User: I'd like to understand the surface this nanobody covers. It looks like a mostly helical face with greasy hollows and some acidic spots, on a TPR repeat-containing protein from Methanohalophilus. Here are both chains, numbered sequentially from the first residue shown.
Target: MEGMAAEKWFQLGFHAEYPEDKIRCYSRVLEVEKDSLIWDNEAIALVWTNKGIAHSDLTEYQEAIRCFDHALELDGNNPDIWYNRGIVYS
Starting nanobody: QVQLQESGGGLVQPGGSLRLSCAASGRTERIYFWSWFRQAPGKEREFVATANWKVDSVFYADSVQGRFTVSRDNAKNTVYLQMNSLKPEDTAVYYCAIFRSSSRGTFEEYWGQGTQVTVSS

Predicted complex (target, then binder):
């Protein structure tokens, strides 16, 4: 069981200086969280949102939208996710 | 804008029990994880336990599994760490941490000041 591993990867991504490193770390969270009992849908949605923001910072807008849509599948009534998705189109 | 207050630390004999509390105040909505960490003198801070926001699922470090239990007071933004069968190696400063989201969907982390637990005969 590697639940702590997912949190560790998220913290590394959160504190990373460059968006490429953030994306790498957040992708690892999404890969390993499946083995964790503590990451619920709302927390997973937040990971997708942060990955999408990092893609947006790299002007990778299609990837950003895909990340936000994943987040909305898990937490569809979260206005912060809709806000971030809307920014990409502006 | 979130404050964490740990309490319940102290001196206890081996085999004894303590119950730590972590009370959150301020902007406490959208807390995703409650975590306990500890740091013994001269050592790096180590993971003890992490729970989802409802505290209906908890992951424990192997060294405390079966001896420590995390619980929540539903009426308060307070999480507890019940520590049973304490050993000298449990001696450390214990820290509570929470992770919540900002309005932009990013995690914000907040840490308490720590509470000392000493297990000594």
């Amino acid at each position: 069981m590697e639940g702590m591993a997912a949190e560790k990867w998220f913290q590394l991504g959160f504190h990373a200086e460059y968006p490429e490193d953030k994306i790498r770390c957040y992708s690892r969270v999404l890969e390993v969280e499946k083995d964790s009992l503590i990451w619920d849908n709302e927390a997973i949605a937040l990971v997708w949102t942060n990955k999408g923001i990092a893609h947006s910072d790299l002007t990778e807008y299609q990837e950003a939208i895909r990340c936000f849509d994943h987040a909305l599948e898990l937490d569809g009534n979260n206005p912060d996710i809709w806000y971030n998705r809307g920014i990409v189109y502006s | 804008q979130v404050q964490l207050q740990e309490s319940g630390g102290g001196l206890v004999q081996p085999g004894g029990s303590l119950r730590l509390s972590c009370a959150a105040s301020g902007r406490t909505e959208r807390i995703y994880f409650w975590s306990w960490f500890r740091q013994a003198p001269g050592k790096e801070r180590e993971f003890v336990a992490t729970a989802n926001w409802k505290v209906d699922s908890v992951f424990y470090a192997d060294s405390v599994q079966g001896r420590f239990t995390v619980s929540r007071d539903n009426a308060k933004n307070t999480v507890y760490l019940q520590m049973n069968s304490l050993k000298p190696e449990d001696t450390a400063v214990y820290y509570c941490a929470i992770f919540r989201s900002s309005s932009r969907g990013t995690f914000e982390e907040y840490w308490g000041q720590g509470t000392q637990v000493t297990v000594s005969s």

Model: Yes. TPR repeats are pairs of helices that often serve as docking surfaces for other proteins. Here the target offers greasy side chains, including Phe10, Phe14, Ala43, Leu46 and Ile53 on its helices and Leu37, Ile38 and Trp39 in a loop. Around them lie polar and acidic residues such as Gln11, Asp40, Glu42 and Asp80. In the starting model, the binder's Phe107 in CDR3 packs against Phe10, Phe14 and Leu46. In CDR1, Tyr32 leans on Glu42, Ala43 and Leu46, while Phe33 covers Ile38, Trp39 and Ala43. CDR2 lies mainly over Ile38. Nobody has measured binding here: structures and outcomes alike are computed, and whether any of these designs really binds is unknown.

User: Then let's take the mutations round by round, each against the best design so far, the template. The first is Gly105Ile, in CDR3. May I ask whether it is predicted to bind more or less avidly than the template?

Model: About equally avidly, by prediction, so the template stays as it is. Gly105 only grazes the target, near Leu46, Thr49, Asn50, Asp80 and Asn84. Ile105 packs on the target's Asp80, but the model loses the backbone hydrogen bond from the binder's Arg104 to Asn84, and Phe47 no longer touches Met4. A greasy side chain probably gains little from a charged neighbour like Asp80.

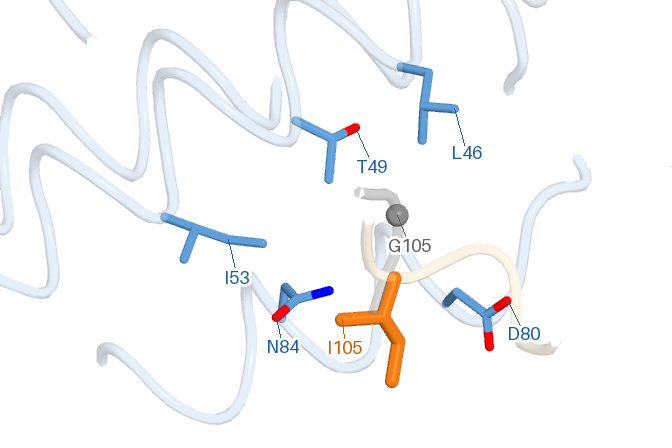
Close-up of Gly105Ile near target residues Leu46, Thr49, Ile53, Asp80 and Asn84, with the old side chain in gray, the new one in orange and the target's residues in blue. Only one of the repeated predictions is pictured each time, with dashes for its possible hydrogen bonds; the text follows the consensus of the predictions, so the two can differ.

User: Next is Phe59Leu, at the edge of CDR2. Does it enhance the predicted binding?

Model: Yes, the prediction is better binding, and Leu59 joins the template. Phe59 packs on the target's Gly3 and Ile38; Leu59 packs on Gly3 and Met4. Elsewhere, the binder's Arg30 gains a salt bridge with Asp80. The smaller leucine may simply fit this spot more easily, though the contacts alone don't prove it.

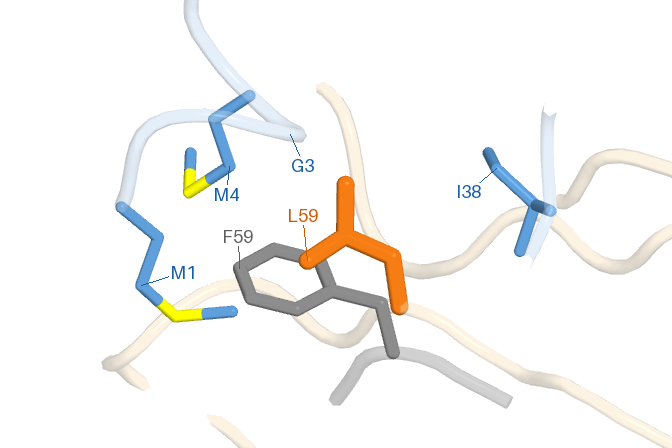
Close-up of Phe59Leu with target residues Met1, Gly3, Met4 and Ile38.

User: Now three mutations together: Tyr32Leu and Phe33Leu in CDR1, with Arg104His in CDR3. Would this variant be expected to bind less well than the template?

Model: No, about as well, according to the prediction, and the template is unchanged. Leu32 keeps its packing on the target's Glu42 and Leu46 but loses Ala43. Leu33 keeps only Trp39, giving up Ile38 and Ala43. His104 still packs on Tyr83, and its backbone hydrogen-bonds to Asp80 as well as Asn84. Two other binder residues gain contacts: Phe37 packs on Gln11, and Lys54 forms a salt bridge with Asp40. Gains and losses may roughly cancel, but the round can't show what each mutation does alone.

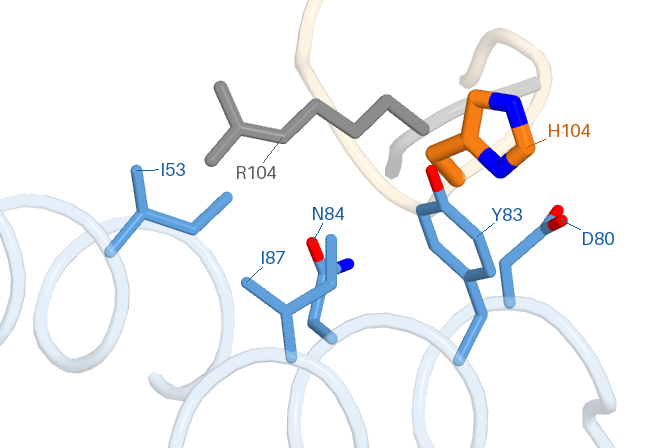
Close-up of Arg104His with target residues Ile53, Asp80, Tyr83, Asn84 and Ile87.

User: What about Arg30Trp in CDR1, Ser57Arg in CDR2 and Ser102Leu in CDR3, made together? Do they render the binder less effective, as modelled?

Model: Yes, far less effective by prediction, so none is kept. In the template, Arg30 has its salt bridge with the target's Asp80, Ser57 packs on Leu37 and Ile38, and Ser102 just grazes Asp80. The model of the variant doesn't settle on a reliable placement, so its new contacts can't be read. Arg57 would bring a charge to greasy Leu37 and Ile38, a likely mismatch, but the blame can't be divided among the three.

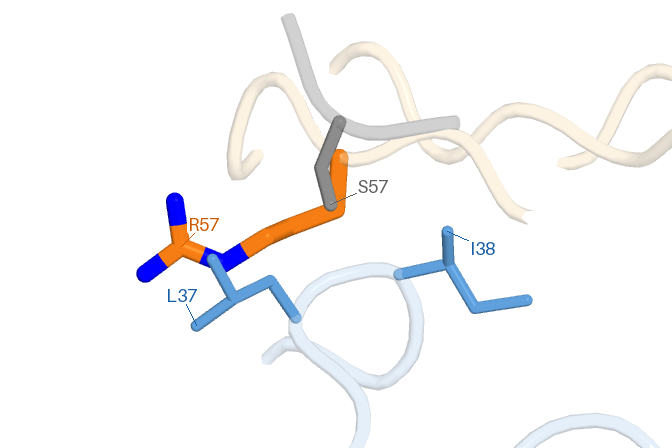
Close-up of Ser57Arg with target residues Leu37 and Ile38, the variant laid onto the earlier design's pose.

User: Another trio: Arg30Tyr in CDR1, with Phe99Leu and Arg104Trp in CDR3. Tag it with a predicted better, worse or tie.

Model: Worse, by prediction; the template stands. Tyr30 makes no lasting contact with the target, so the salt bridge to Asp80 is gone. Leu99 still packs on Phe10 but no longer on Gln11, which Phe99 also touches. Trp104 keeps both the packing on Tyr83 and the backbone hydrogen bond to Asn84. Ser101 loses Leu46, and Gly105 loses its backbone hydrogen bond to Asn50. Tyrosine can't replace arginine's charge opposite Asp80, which may contribute, but the three effects aren't separated.

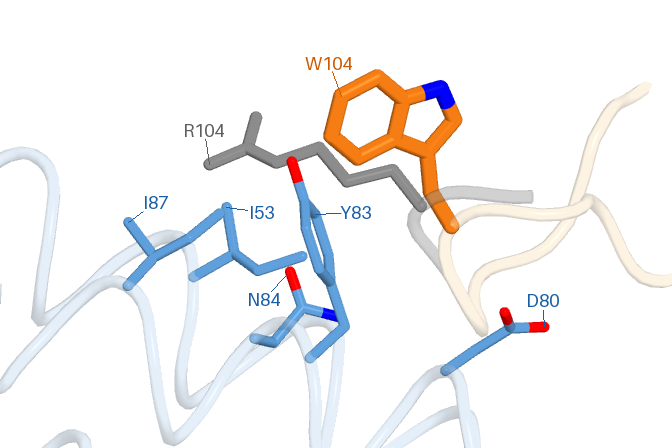
Close-up of Arg104Trp with target residues Ile53, Asp80, Tyr83, Asn84 and Ile87.

User: Then a single mutation in CDR2, Lys54Arg. Is it predicted to bind more or less avidly than the template?

Model: More avidly, by prediction, and Arg54 is carried forward. Lys54 has no steady contact in the template, whereas Arg54 forms salt bridges with the target's Asp40 and Glu42 and also packs on Glu42. Both side chains are positively charged, so the likely gain is that the larger arginine engages the acidic pair more fully.

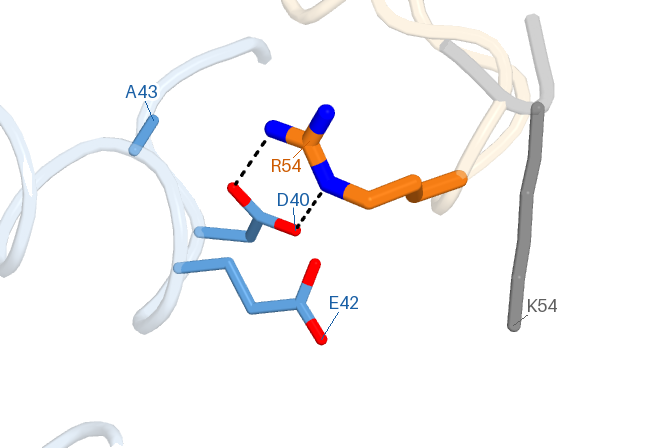
Close-up of Lys54Arg with target residues Asp40, Glu42 and Ala43.

User: Staying in CDR2, does Asn52Pro enhance the predicted binding?

Model: No, it is predicted to reduce it severely, and Asn52 stays. The asparagine side chain hydrogen-bonds to the backbone of the target's Ile38 and to Asp40, and it packs on Ile38 too. With proline, the model finds no placement it can trust. Proline's side chain can't form those hydrogen bonds, which may be part of the problem in this template.

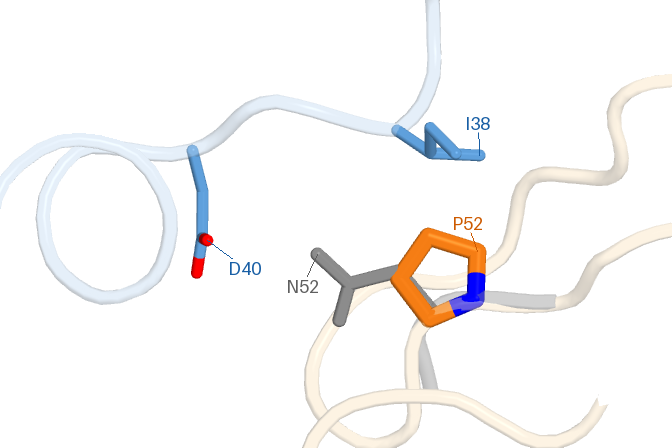
Close-up of Asn52Pro with target residues Ile38 and Asp40, the variant laid onto the earlier design's pose.

User: Now Val58Thr and Leu59Phe in CDR2 with Thr106Asp in CDR3. Would the combination be expected to bind less well than the template?

Model: Yes, less well by prediction, so Leu59 and the rest of the template remain. Phe59 packs on the target's Gly3, Met4 and Ile38, one residue more than Leu59 reaches. Thr58 only brushes Ile38, where Val58 also brushes Leu37. Asp106, like Thr106, lightly touches Asn50 and Ile53. Ser57 even gains packing on Ile38. The contacts don't explain the drop, though it agrees with the earlier preference for leucine over phenylalanine at position 59.

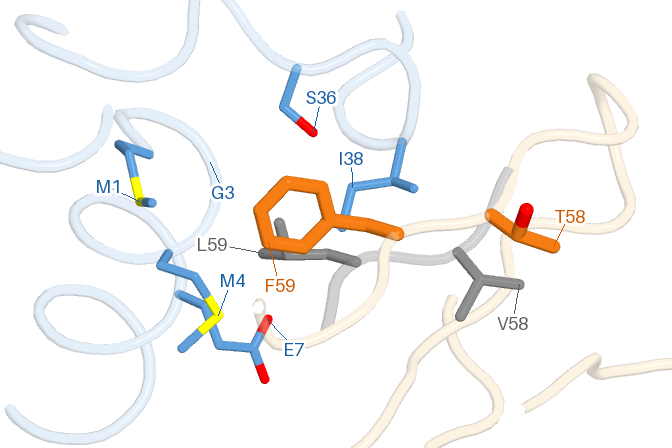
Close-up of Leu59Phe and Val58Thr with target residues Met1, Gly3, Met4, Glu7, Ser36 and Ile38.

User: Arg104Thr, alone this time, in CDR3. Does it render the binder less effective, by prediction?

Model: No, about equally effective, as predicted; the template keeps Arg104. Threonine loses the packing on the target's Tyr83, but the backbone hydrogen bond to Asn84 remains. This suggests that the side chain at 104 matters little. The bond survives because it belongs to the backbone, which every residue has.

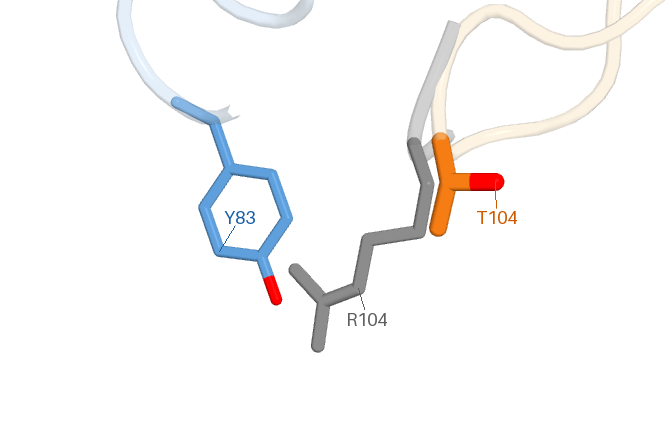
Close-up of Arg104Thr with target residue Tyr83.

User: Here is another set of three: Leu59Gly in CDR2, with Phe107Val and Glu109Lys in CDR3. Tag it with a predicted better, worse or tie.

Model: Worse, and by a wide margin in the prediction. Nothing is carried forward. Phe107 is the template's broadest contact, packing on the target's Phe10, Phe14, Tyr26, Leu46, Val47 and Asn50, with a backbone hydrogen bond to Asn50. Leu59 packs on Gly3 and Ile38, and Glu109 on Phe14. The variant has no dependable modelled pose. Valine is smaller than phenylalanine and has no ring, so it probably fills the greasy hollow poorly, but the other two mutations may share the blame.

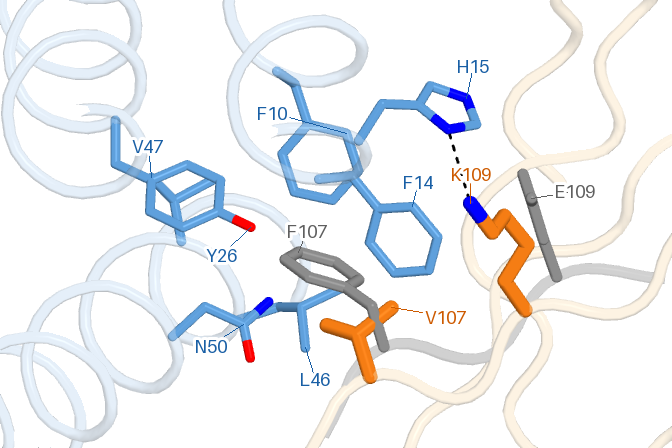
Close-up of Phe107Val and Glu109Lys with target residues Phe10, Phe14, His15, Tyr26, Leu46, Val47 and Asn50.

User: Back to CDR1 for Phe33Ile by itself. More or less avid binding than the template, as predicted?

Model: Much less avid, by prediction, so Phe33 stays. It packs on the target's Ile38, Trp39 and Ala43, and with isoleucine the modelled placement becomes unreliable. Isoleucine is greasy but lacks the flat aromatic ring, which may matter beside Trp39. That can't be the whole story, since leucine at 33 comes out level in its three-mutation round.

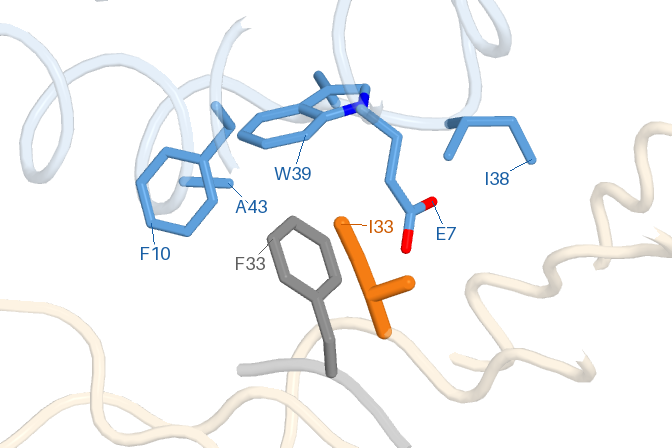
Close-up of Phe33Ile with target residues Glu7, Phe10, Ile38, Trp39 and Ala43.

User: And Thr50Leu in CDR2: does it enhance the predicted binding?

Model: No, predicted binding is essentially unaltered, and Thr50 remains. Threonine packs on the target's Ile38; leucine does too, and adds Glu7. The extra contact is with a charged residue, where a greasy side chain probably has little to gain.

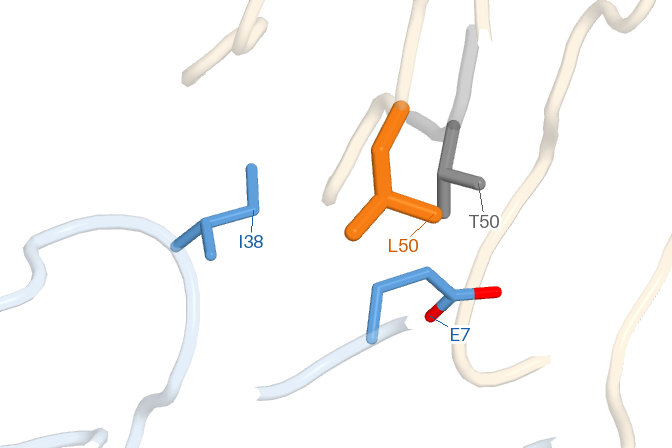
Close-up of Thr50Leu with target residues Glu7 and Ile38.

User: What about Asn52Phe in CDR2 with Phe99Thr in CDR3? Would the pair be expected to bind less well than the template?

Model: Yes, far less well by prediction, and both are dropped. The whole binder shifts on the target in this model. Phe52 packs on Glu7 and Trp39 instead of making Asn52's hydrogen bonds to Asp40 and the backbone of Ile38. Thr99 keeps Phe10 but loses Gln11. Val55 gains Ile38, while Arg30 loses its salt bridge with Asp80 and Phe33 loses Ile38 and Ala43. The bulky, greasy Phe52 can't restore the lost hydrogen bonds, a plausible cause, but the pair was not split.

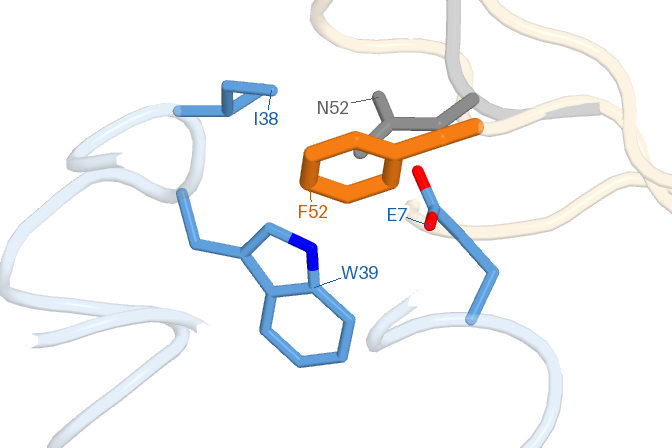
Close-up of Asn52Phe with target residues Glu7, Ile38 and Trp39, the old binder laid onto the new pose.

User: Next come Arg30Gly in CDR1, Arg54Lys in CDR2 and Thr106Asp in CDR3. Do they render the binder less effective, as modelled?

Model: No, more effective by prediction, and all three enter the template, which returns position 54 to its starting lysine. Gly30 gives up the salt bridge with the target's Asp80. Lys54 keeps one with Glu42 but not Asp40. Asp106 now packs on Thr49, Asn50 and Ile53. Elsewhere, Tyr32 hydrogen-bonds to Glu42, Ser57 packs on Ile38 and Phe99 reaches Phe14. Against that, Ser101 loses Leu46, Arg104 loses Tyr83, and Gly105 loses its backbone bond to Asn50. The contacts don't single out a cause, and the gain belongs to the trio.

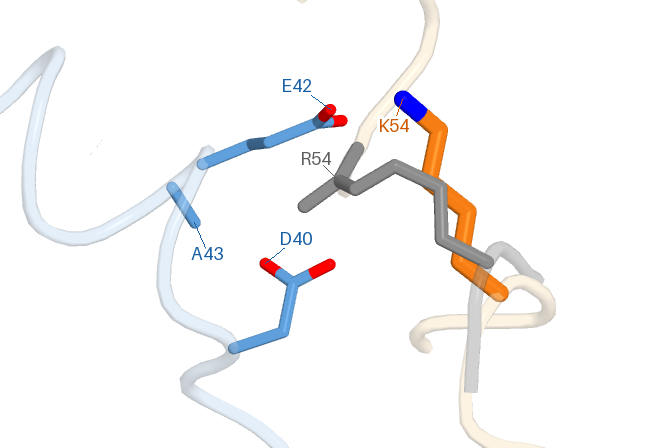
Close-up of Arg54Lys with target residues Asp40, Glu42 and Ala43.

User: Tyr32Arg, a single mutation in CDR1. Tag it with a predicted better, worse or tie.

Model: Worse, by a large predicted margin; Tyr32 stays. In the template it hydrogen-bonds to the target's Glu42 and packs on Glu42, Ala43 and Leu46. With arginine, no modelled pose is reliable. Acidic Glu42 might seem to invite a positive charge, but Ala43 and Leu46 probably favor a greasier side chain. The earlier tie with leucine at 32, in a mixed round, fits that reading.

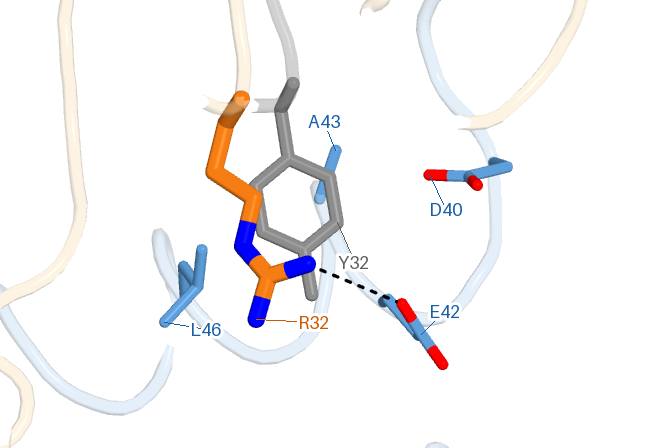
Close-up of Tyr32Arg with target residues Asp40, Glu42, Ala43 and Leu46.

User: Now Asn52Pro again, this time paired with Phe99Asn in CDR3. Is the pair predicted to bind more or less avidly than the template?

Model: More avidly, by prediction, and both mutations are carried forward. Pro52 still packs on the target's Ile38 but gives up the hydrogen bond to its backbone. Asn99 packs on Phe10 and hydrogen-bonds to Gln11, where Phe99 packs on Phe10 and Phe14. Phe33 also gains Glu7 and Phe10, and Ser35 gains a hydrogen bond to Gln11. The losses are Tyr32's packing on Glu42, Phe37's on Gln11 and Phe47's on Met4. A polar side chain suits polar Gln11, which may help. Proline alone fails badly in an earlier template, so its effect seems to depend on its surroundings.

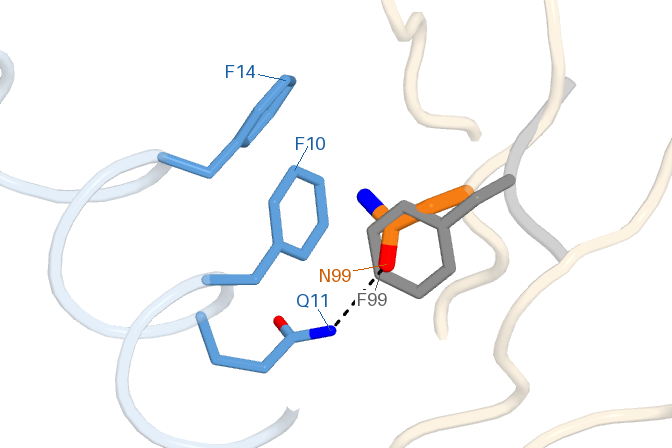
Close-up of Phe99Asn with target residues Phe10, Gln11 and Phe14.

User: Does putting the arginine back in CDR1, Gly30Arg, enhance the predicted binding?

Model: No, it is predicted to reduce it sharply, so Gly30 stays. Neither glycine nor the restored arginine makes a steady contact with the target, and the earlier salt bridge to Asp80 does not return. The only listed loss is Asp106's packing on Thr49. That is too little to explain so large a drop.

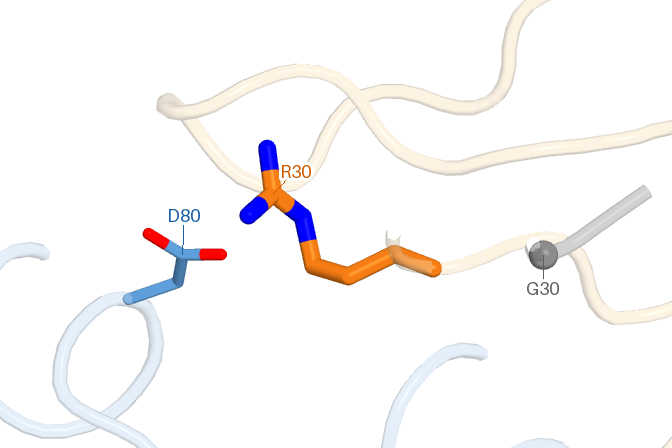
Close-up of Gly30Arg with target residue Asp80.

User: Then Phe33Tyr in CDR1, Thr50Arg in CDR2 and Asp106Gln in CDR3, together. Would they be expected to bind less well than the template?

Model: Yes, far less well by prediction, and the template is unchanged. There, Phe33 packs on the target's Glu7, Phe10, Ile38 and Trp39, Thr50 on Gln11, and Asp106 on Thr49 and Ile53. The variant's modelled pose can't be trusted. Tyrosine adds a polar hydroxyl to a ring in mostly greasy surroundings, a possible penalty, but no single mutation can be held responsible.

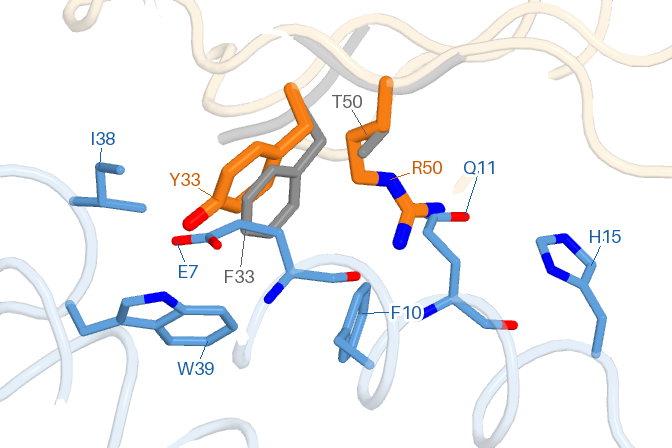
Close-up of Phe33Tyr and Thr50Arg with target residues Glu7, Phe10, Gln11, His15, Ile38 and Trp39, the variant laid onto the earlier design's pose.

User: And Gly30Arg with Lys54Arg in CDR2? Do they render the binder less effective, by prediction?

Model: Yes, far less effective as predicted, and neither is kept. Lys54 has a salt bridge with the target's Asp40 in the template, while Gly30 has no steady contact. The variant yields no reliable pose. Gly30Arg alone already brings a large predicted drop, so this round says little about arginine at 54.

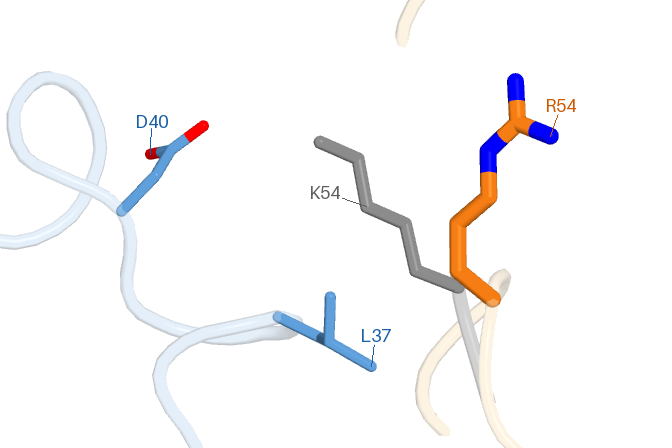
Close-up of Lys54Arg with target residues Leu37 and Asp40, the variant laid onto the earlier design's pose.

User: So which design comes out on top, and what does this target want from a binder?

Model: The best is the template formed when Asn52Pro and Phe99Asn come in together. It is predicted to bind far better than the start, from which it differs by Arg30Gly, Asn52Pro, Phe59Leu, Phe99Asn and Thr106Asp.
Final nanobody: QVQLQESGGGLVQPGGSLRLSCAASGRTEGIYFWSWFRQAPGKEREFVATAPWKVDSVLYADSVQGRFTVSRDNAKNTVYLQMNSLKPEDTAVYYCAINRSSSRGDFEEYWGQGTQVTVSS

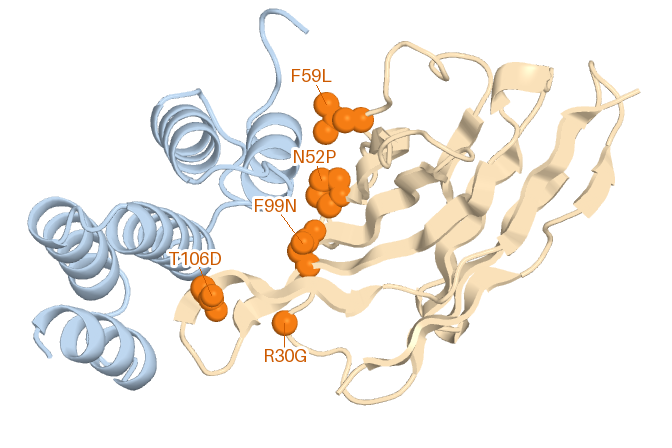
The whole final complex, with the target in pale blue, the binder in pale orange and the side chains that differ from the start as orange spheres.

User: And the lessons, position by position?

Model: The predictions favor greasy, well-filled contacts at the center. Phe107 sits among the target's Phe10, Phe14, Ala43, Leu46, Val47 and Asn50, and a large aromatic looks right there, though valine was tried only in company. Phe33 covers Phe10, Ile38 and Trp39; isoleucine alone fails badly, while leucine and tyrosine were tested only in mixtures, with a tie and a large drop. At 32, tyrosine suits Ala43 and Leu46 while hydrogen-bonding to the acidic Asp40 and Glu42, and arginine is strongly disfavored.

Around that center, the side chains need to match their neighbours. Position 54 wants a positive charge facing Asp40 and Glu42; whether lysine or arginine is better seems to depend on the rest of the design. Leucine is favored over phenylalanine at 59. Asparagine at 99 pairs well with Gln11, and proline at 52 is favored only alongside it, in the later template. Aspartate at 106 appears in both a losing and a winning trio, so its own value is open. Position 104 tolerates change, since its backbone makes the bond to Asn84.

What to avoid is arginine at 30 once the later template is in place, even though Asp80 lies nearby and an earlier template uses that salt bridge. Bulk or charge added at 50 or 57 also earns no support: leucine at 50 only ties, and the arginines there appear only in failing mixtures. More broadly, an added contact is not a promised gain, and a mutation is best judged again when its surroundings change.